# Interface mutations in a minibinder against a dinitrogenase cofactor biosynthesis protein

The target was a bacterial dinitrogenase iron-molybdenum cofactor biosynthesis domain-containing protein.

Target sequence: MKIALSSSGNTLESELDPRFGRAQNFIVIDTETMAFEVKENVQNLNLPQGAGIQAGKTVADLGVEAVITGNCGPKAFNILEAADVKVIIGINGTVKDAVEKFKTGKLAYAGGPNVEGHWV

Starting binder sequence: SEEERKRRRLERQAKVAQRLHERMVRKGMAIEKEQEKFNFLLRLFLATKSELILELMFALIAEIKEHAMERAQ

Structure prediction before any mutation:
């Protein structure tokens, strides 16, 4: 199963980035093999669209089934939901810890955003 | 070249946006006016390859979802 995690770094020992839209990177990982790659969250500050739309576009392009993050705004959430990417919010700690929690099957998928758009 | 790589990325992302919009239409989430607006933006992107237009396409996807949720209340 391929999932993405917002990350402040480029390894499994990196901390989750608490913000989806402004995350430094997305770690893309196969939960069965633990093989992973890093996708930089490139933001174009010259465009009128905010970080959430740009990050949502990036993740929708990755072909993942779910994304794990701390906070996700309504515009990002709407893009992810349209892409059939499940969203898990309110998670902190390292990327590795979050993946292991995900594999237990005990993390709940969010039914909506947990912050307003101006927060991201 | 860097310009060529960027253009290919934008084209791939436009296909993603088109697929997302098609799913939303199948689910009944987009009204006719919104579908016309998306199709117009897609044609404009194909003619210009503008990153700004691509971003407007994704912003419209987010708006369509939001409006569909409001209509369901």
């Amino acid at each position: 199963m391929k999932i993405a995690l917002s990350s402040s770094g480029n390894t499994l020992e990196s901390e989750l980035d608490p913000r989806f839209g402004r995350a430094q990177n997305f770690i893309v990982i196969d939960t069965e093999t633990m093989a992973f790659e890093v996708k930089e969250n490139v933001q174009n500050l010259n465009l009128p669209q905010g970080a959430g739309i740009q990050a949502g576009k990036t993740v929708a392009d990755l072909g993942v089934e779910a994304v794990i993050t701390g906070n996700c705004g309504p515009k990002a959430f709407n893009i992810l939901e349209a892409a059939d990417v499940k969203v898990i919010i309110g998670i902190n700690g390292t990327v590795k810890d979050a993946v292991e929690k995900f594999k237990t099957g005990k993390l709940a998928y969010a039914g909506g955003p947990n912050v307003e758009g101006h927060w991201v | 070249s860097e310009e060529e790589r960027k253009r290919r990325r934008l084209e791939r992302q436009a296909k993603v946006a088109q697929r997302l919009h098609e799913r939303m239409v199948r689910k009944g989430m987009a009204i006719e006016k919104e579908q016309e607006k998306f199709n117009f933006l897609l044609r404009l992107f194909l003619a210009t390859k503008s990153e700004l237009i691509l971003e407007l396409m994704f912003a419209l996807i987010a708006e369509i979802k939001e409006h569909a949720m409001e209509r369901a209340q």

All structures and changes in binding were computational predictions, not laboratory measurements.

## Trial 1: glutamate 55 to serine, alanine 62 to tyrosine

These binder mutations decreased predicted affinity relative to the starting design, the initial template (the best design so far). In the binder's third helix, Glu55 had formed a salt bridge with target Lys57 and touched Leu47 and Gln49, while Ala62 lay against target Ile79. The variant could not be placed reliably, leaving each mutation's role unresolved.

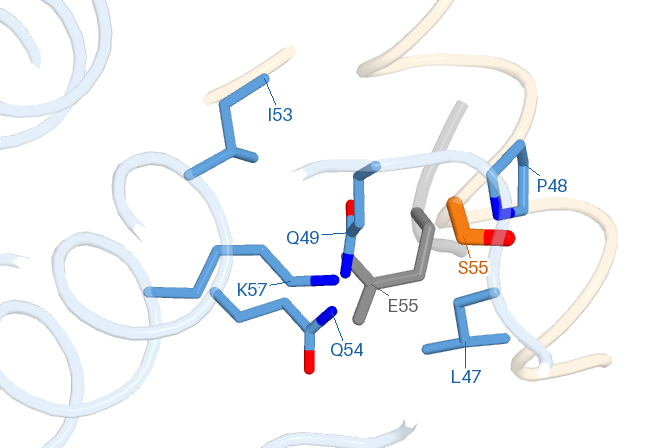
Glutamate 55 to serine, with the old side chain gray, the new one orange, and target residues, including Leu47, Gln49 and Lys57, blue. Only one of the repeated predictions is pictured each time, with dashes for its possible hydrogen bonds; the text follows the consensus of the predictions, so the two can differ.

## Trial 2: leucine 20 to glutamine

Predicted binding was weaker with glutamine. Leu20, in the binder's first helix, had rested against target Ala83. The variant's position was uncertain, but a polar amide probably suited this nonpolar contact poorly.

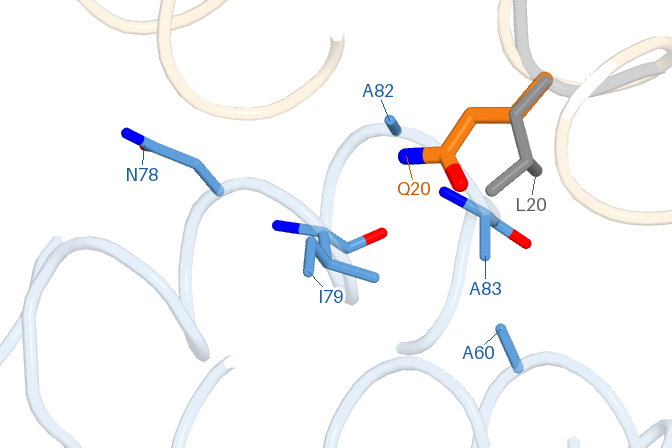
Leucine 20 to glutamine, overlaid on the template's pose near target Ala82 and Ala83.

## Trial 3: glutamine 13 to glutamate, valine 16 to isoleucine

The calculation disfavored this first-helix pair. Binder Gln13 had contacted target Lys57 and Asp61, and binder Val16 had met target Ala60 and Asp61. No dependable complex emerged. Glutamate may have repelled Asp61, or isoleucine may have crowded the site.

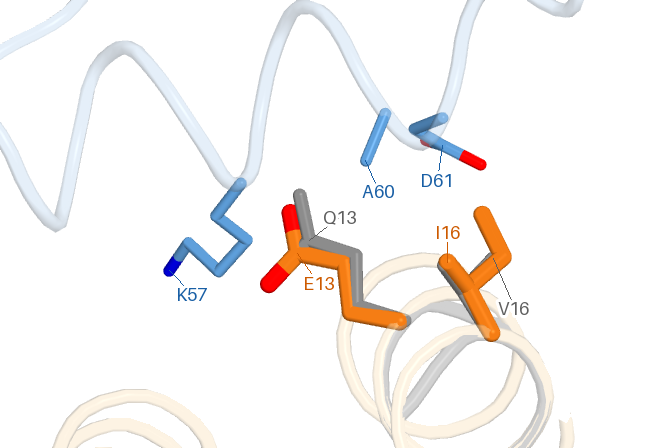
Glutamine 13 to glutamate and valine 16 to isoleucine, overlaid on the template's pose near target Lys57, Ala60 and Asp61.

## Trial 4: arginine 12 to glutamate, glutamine 13 to lysine

Predicted affinity decreased. The mutations removed binder Arg12's salt bridge to target Asp61 and put a positive charge where binder Gln13 had touched target Lys57. Either could have brought like charges together, although the resulting arrangement was too uncertain to tell.

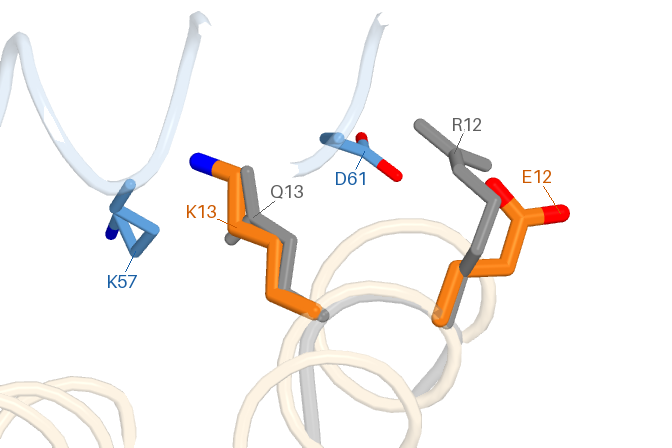
Arginine 12 to glutamate and glutamine 13 to lysine, overlaid on the template's pose beside target Lys57 and Asp61.

## Trial 5: glutamate 51 to aspartate, leucine 52 to phenylalanine

This pair weakened predicted binding. Both third-helix positions had faced a target loop, where binder Glu51 hydrogen-bonded to Asn44 and touched Leu47, and binder Leu52 lay against Leu47 and Pro48. A shorter acid or a bulkier ring might have disturbed that fit, but the new contacts could not be assigned.

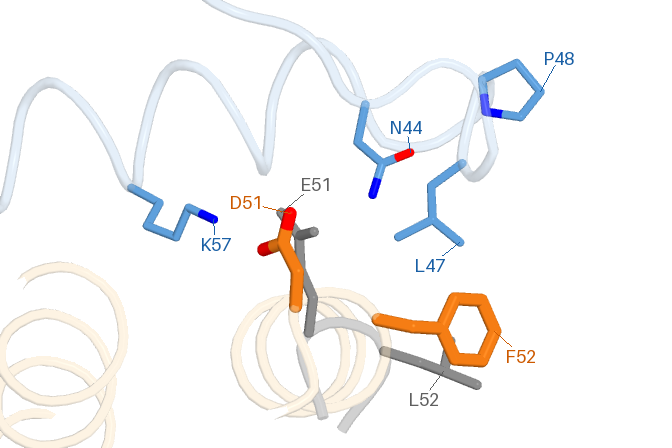
Glutamate 51 to aspartate and leucine 52 to phenylalanine, with target Asn44, Leu47 and Pro48.

## Trial 6: glutamate 51 to valine, methionine 69 to aspartate

The variant was disfavored by the calculation and had no well-defined placement. Valine could not reproduce binder Glu51's side-chain hydrogen bonding to target Asn44. Binder Met69, late in the third helix, had only grazed target Asn78, though a new charge there may also have mattered.

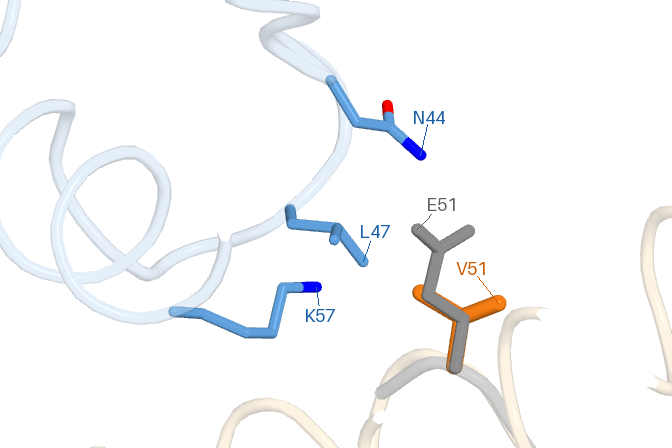
Glutamate 51 to valine, overlaid on the template's pose near target Asn44, Leu47 and Lys57.

## Trial 7: glutamate 51 to tyrosine, phenylalanine 58 to tyrosine

Predicted affinity fell with the two tyrosines. Binder Phe58, midway along the third helix, had lain against target Lys57 and Ile79. Its added hydroxyl may have been costly to bury, or the ring at binder position 51 may have suited the target loop poorly. The modelled complex was too uncertain to decide.

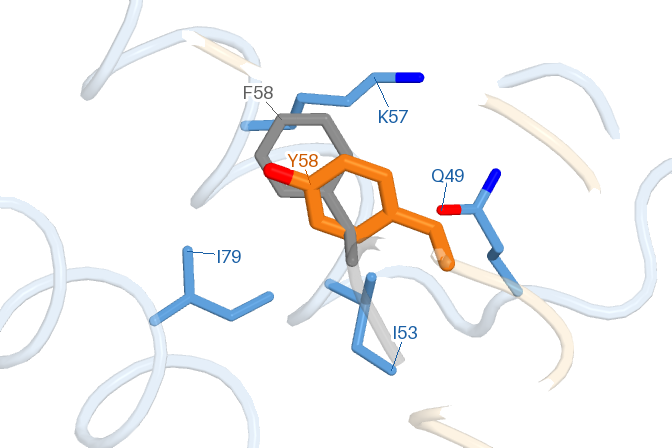
Phenylalanine 58 to tyrosine, with target Ile53, Lys57 and Ile79.

## Trial 8: glutamate 51 to tryptophan

Tryptophan alone made predicted binding weaker. Although the variant's contacts were unresolved, this isolated mutation suggested that the site beside target Asn44 and Leu47 preferred a flexible acid to a large aromatic group.

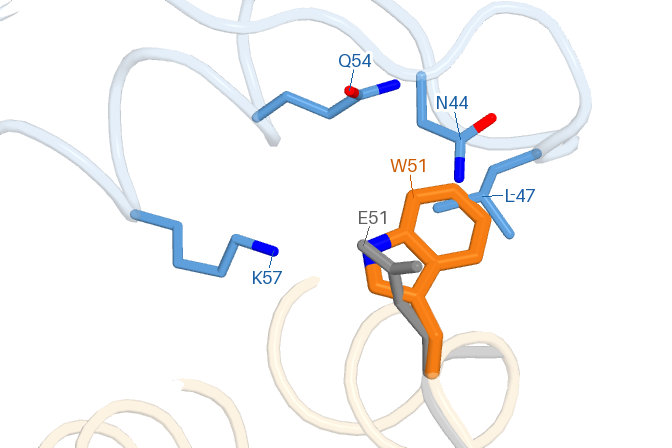
Glutamate 51 to tryptophan, overlaid on the template's pose near target Asn44, Leu47 and Lys57.

## Trial 9: leucine 20 to isoleucine, leucine 52 to glutamate

Predicted affinity increased greatly, and this variant became the template. Binder Ile20 reached target Ala82 as well as Ala83, suggesting that its branching fitted this small nonpolar patch. Binder Glu52 kept leucine's contacts with target Leu47 and Pro48.

Nearby, binder Glu55 gained contact with target Gln54, and binder Glu51 was now modelled in a salt bridge with target Lys57. Neither mutation was tested alone, so the gain belonged to the pair.

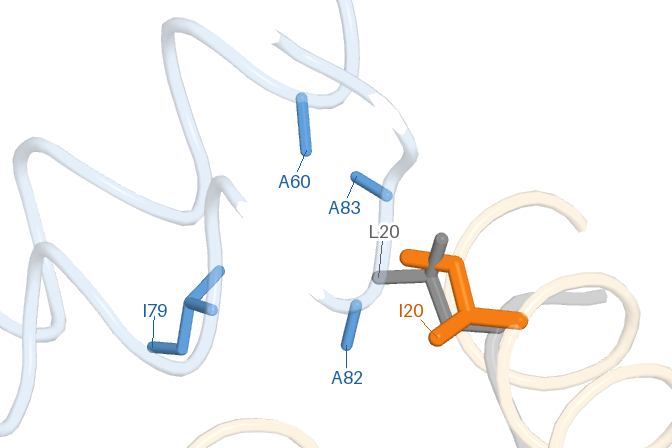
Leucine 20 to isoleucine, with target Ala60, Ile79, Ala82 and Ala83.

## Trial 10: arginine 12 to histidine

Against the new template, predicted binding was weaker. Binder Arg12 had lain along target Asp61 and formed a salt bridge with it, whereas His12 made only a hydrogen bond. The shorter, largely neutral histidine was probably a poorer partner for the carboxylate.

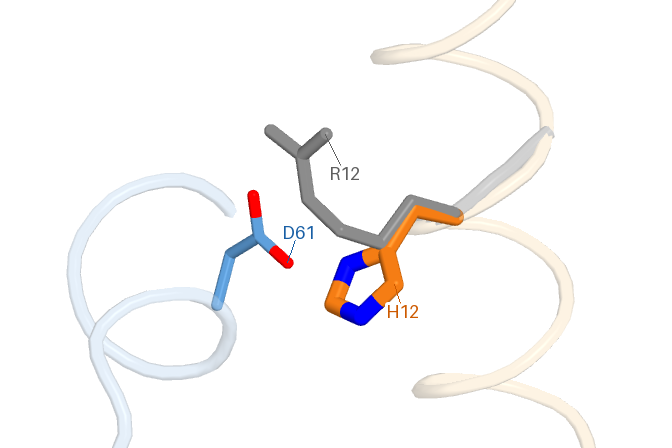
Arginine 12 to histidine, with target Asp61.

## Trial 11: glutamate 51 to arginine, glutamate 55 to aspartate

The calculation strongly disfavored this combination. Binder Arg51 lost the salt bridge to target Lys57 and only brushed that residue and Asn44. Binder Asp55 kept its own bridge to Lys57 but lost glutamate's packing against target Leu47, Gln49, Gln54 and Lys57. Both charge reversal and reduced reach plausibly contributed.

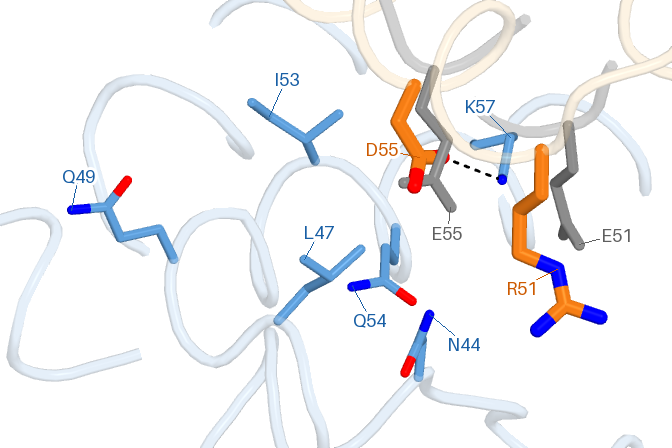
Glutamate 51 to arginine and glutamate 55 to aspartate, with target Asn44, Leu47, Gln54 and Lys57.

## Trial 12: isoleucine 20 to leucine, phenylalanine 58 to tyrosine

Predicted affinity dropped sharply. Restoring binder Leu20 lost the contact with target Ala82. Binder Tyr58 still met target Lys57 and Ile79, but binder Glu55 no longer packed against Lys57. The result was consistent with a preference for isoleucine, although the added hydroxyl could also have been responsible.

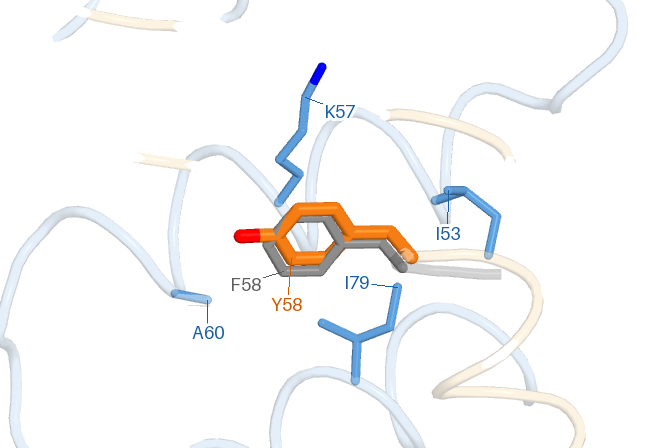
Phenylalanine 58 to tyrosine, with target Ile53, Lys57, Ala60 and Ile79.

## Trial 13: glutamine 13 to aspartate, glutamate 51 to asparagine

Predicted binding was much weaker, and the binder's location became uncertain. Binder Asp13 introduced an acid at a position facing target Asp61, while binder Asn51 lacked the charge that had paired with target Lys57. Either change could have spoiled the electrostatic match.

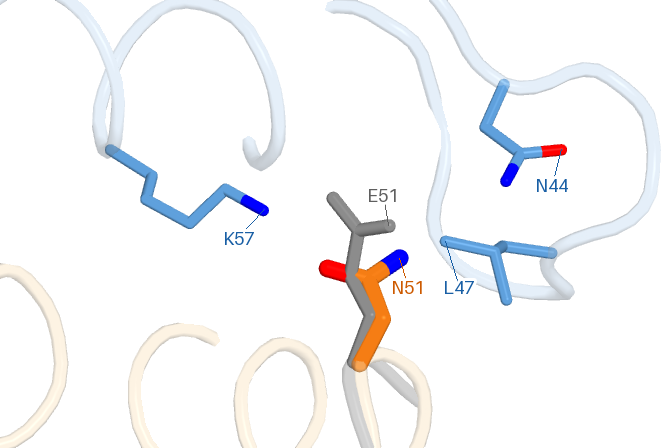
Glutamate 51 to asparagine, overlaid on the template's pose near target Asn44, Leu47 and Lys57.

## Trial 14: phenylalanine 58 to leucine, alanine 59 to glycine

A large decrease in predicted affinity followed, with no trustworthy binding geometry. Leucine offered less surface than binder Phe58 for covering target Lys57 and Ile79. Binder Ala59 had scarcely reached target Gln49 and Ile53, but glycine there may have destabilized the third helix.

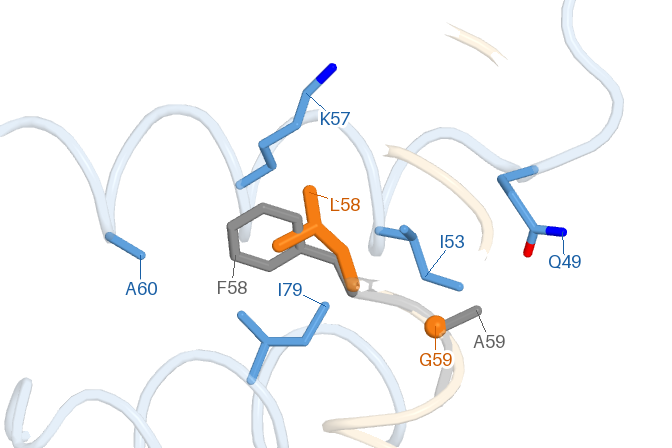
Phenylalanine 58 to leucine and alanine 59 to glycine, overlaid on the template's pose near target Ile53, Lys57 and Ile79.

## Trial 15: alanine 62 to aspartate

This single mutation was heavily disfavored by the calculation. Binder Ala62 had sat against target Ile79, with a backbone hydrogen bond to target Asn78. The variant could not be positioned with confidence, but a larger, charged group was probably hard to accommodate against isoleucine's hydrocarbon surface.

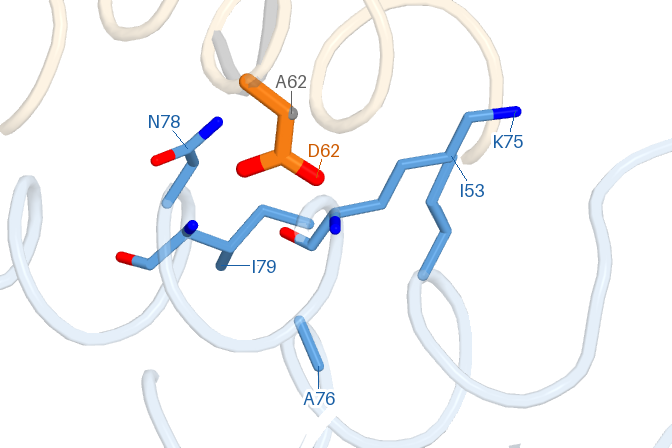
Alanine 62 to aspartate, overlaid on the template's pose near target Lys75, Asn78 and Ile79.

## Trial 16: phenylalanine 58 to tryptophan, alanine 59 to serine

Together these made predicted binding far weaker. Binder Trp58 reached target Ala60 in addition to Lys57 and Ile79, while binder Ser59 stayed marginal. However, binder Val16 lost target Ala60, binder Glu52 lost target Pro48, and binder Glu51 exchanged its salt bridge for a hydrogen bond to target Asn44. The larger ring may have displaced its neighbors, though a cost from serine could not be excluded.

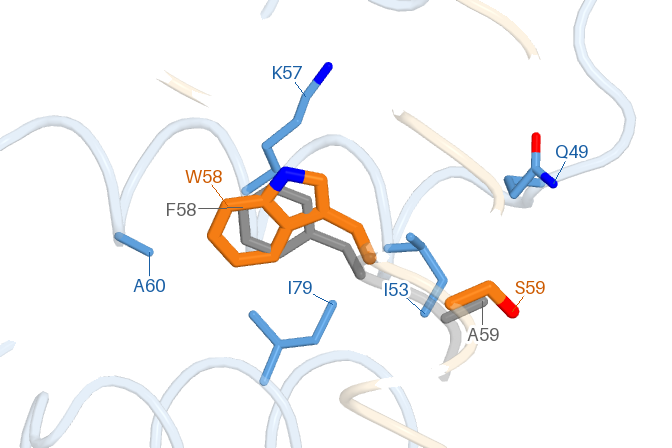
Phenylalanine 58 to tryptophan and alanine 59 to serine, with target Ile53, Lys57, Ala60 and Ile79.

## Trial 17: glutamine 13 to asparagine, glutamate 55 to methionine

Predicted affinity decreased steeply. Binder Asn13 had less reach toward target Lys57 and Asp61, and binder Met55 could not form glutamate's salt bridge with Lys57. Without a reliable model of the complex, the loss could not be traced to either.

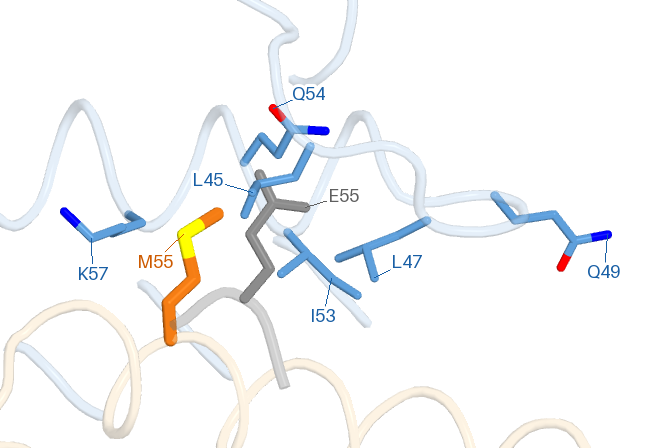
Glutamate 55 to methionine, with target Leu45, Leu47, Gln54 and Lys57.

## Trial 18: lysine 27 to arginine, glutamate 66 to glutamine

The calculation favored this pair, and both mutations entered the template. In the binder's first helix, Lys27 had hardly touched target Asp84, whereas Arg27 formed a salt bridge with it. In the third helix, Gln66 turned a glancing contact with target Asn78 into a hydrogen bond. Arginine's reach and glutamine's ability to both donate and accept hydrogen bonds may each have helped.

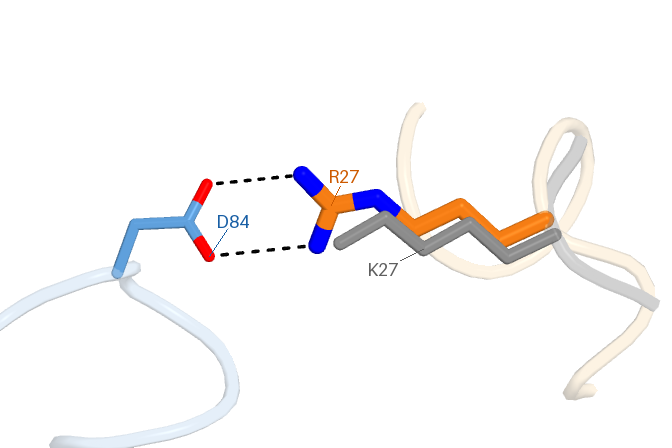
Lysine 27 to arginine, with target Asp84.

## Trial 19: glutamate 55 to phenylalanine

Predicted binding was stronger, and the mutation was kept. Binder Phe55 gave up target Gln49 and the salt bridge to Lys57, retained Leu47 and Gln54, and gained Leu45, Gly50 and Ile53. Covering this largely nonpolar patch apparently outweighed the lost charge pair.

Binder Gln13 also gained a hydrogen bond to target Lys57. Binder Glu51 shifted from target Leu47 to Asn44 while still pairing with Lys57, and binder Glu52 lost contact with target Pro48.

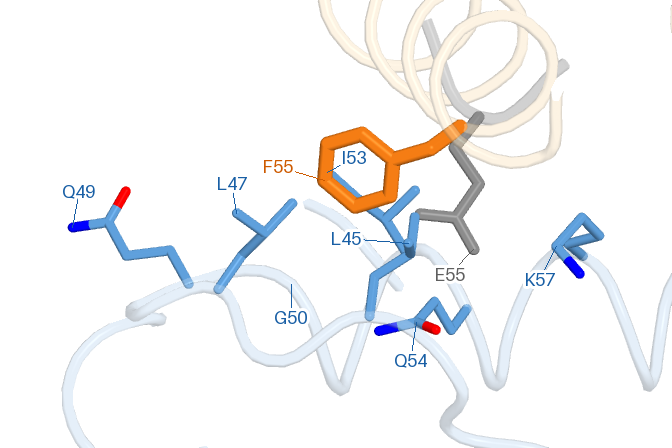
Glutamate 55 to phenylalanine, with target Leu45, Leu47, Gly50, Ile53 and Gln54.

## Final design and target preferences

The best design came from trial 19 and had far stronger predicted binding than the start. It carried leucine 20 to isoleucine, lysine 27 to arginine, leucine 52 to glutamate, glutamate 55 to phenylalanine and glutamate 66 to glutamine.

Final binder sequence: SEEERKRRRLERQAKVAQRIHERMVRRGMAIEKEQEKFNFLLRLFLATKSEEILFLMFALIAEIKQHAMERAQ

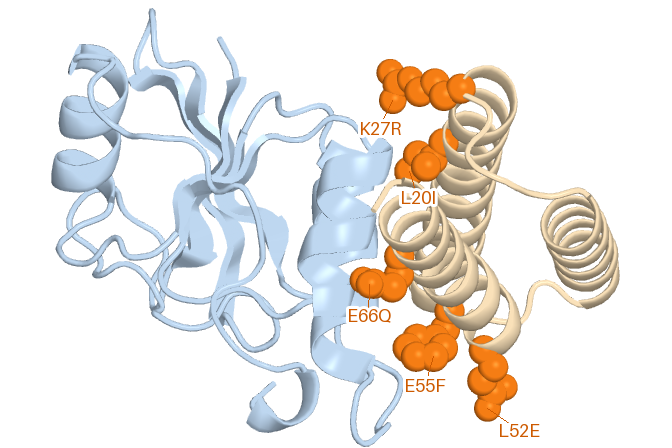
The final complex, with the target pale blue, the binder pale orange and side chains that differ from the start as orange spheres.

The predictions favored a nonpolar center built from the binder's first and third helices. Phe55 covered target Leu45, Leu47 and Ile53, Phe58 lay on target Lys57 and Ile79, and the small Ala62 fitted against Ile79. Binder Val16 and Ile20 met the target's small Ala60, Ala82 and Ala83 side chains.

Around that center, the predictions favored long, complementary polar side chains. Binder Arg12 paired with target Asp61, binder Arg23 and Arg27 with target Asp84, binder Glu51 with target Lys57, and binder Lys65 with target Glu81, although positions 23 and 65 were never varied. Binder Gln13 hydrogen-bonded to target Lys57 and Asp61, and binder Gln66 to target Asn78.

The clearest binder substitutions to avoid, each disfavored on its own, were histidine at 12, glutamine at 20, tryptophan at 51 and especially aspartate at 62. Replacing Gln13 or Phe58, or shortening Glu51 or Glu55, was also disfavored by the calculation, but those changes were tested only alongside other mutations.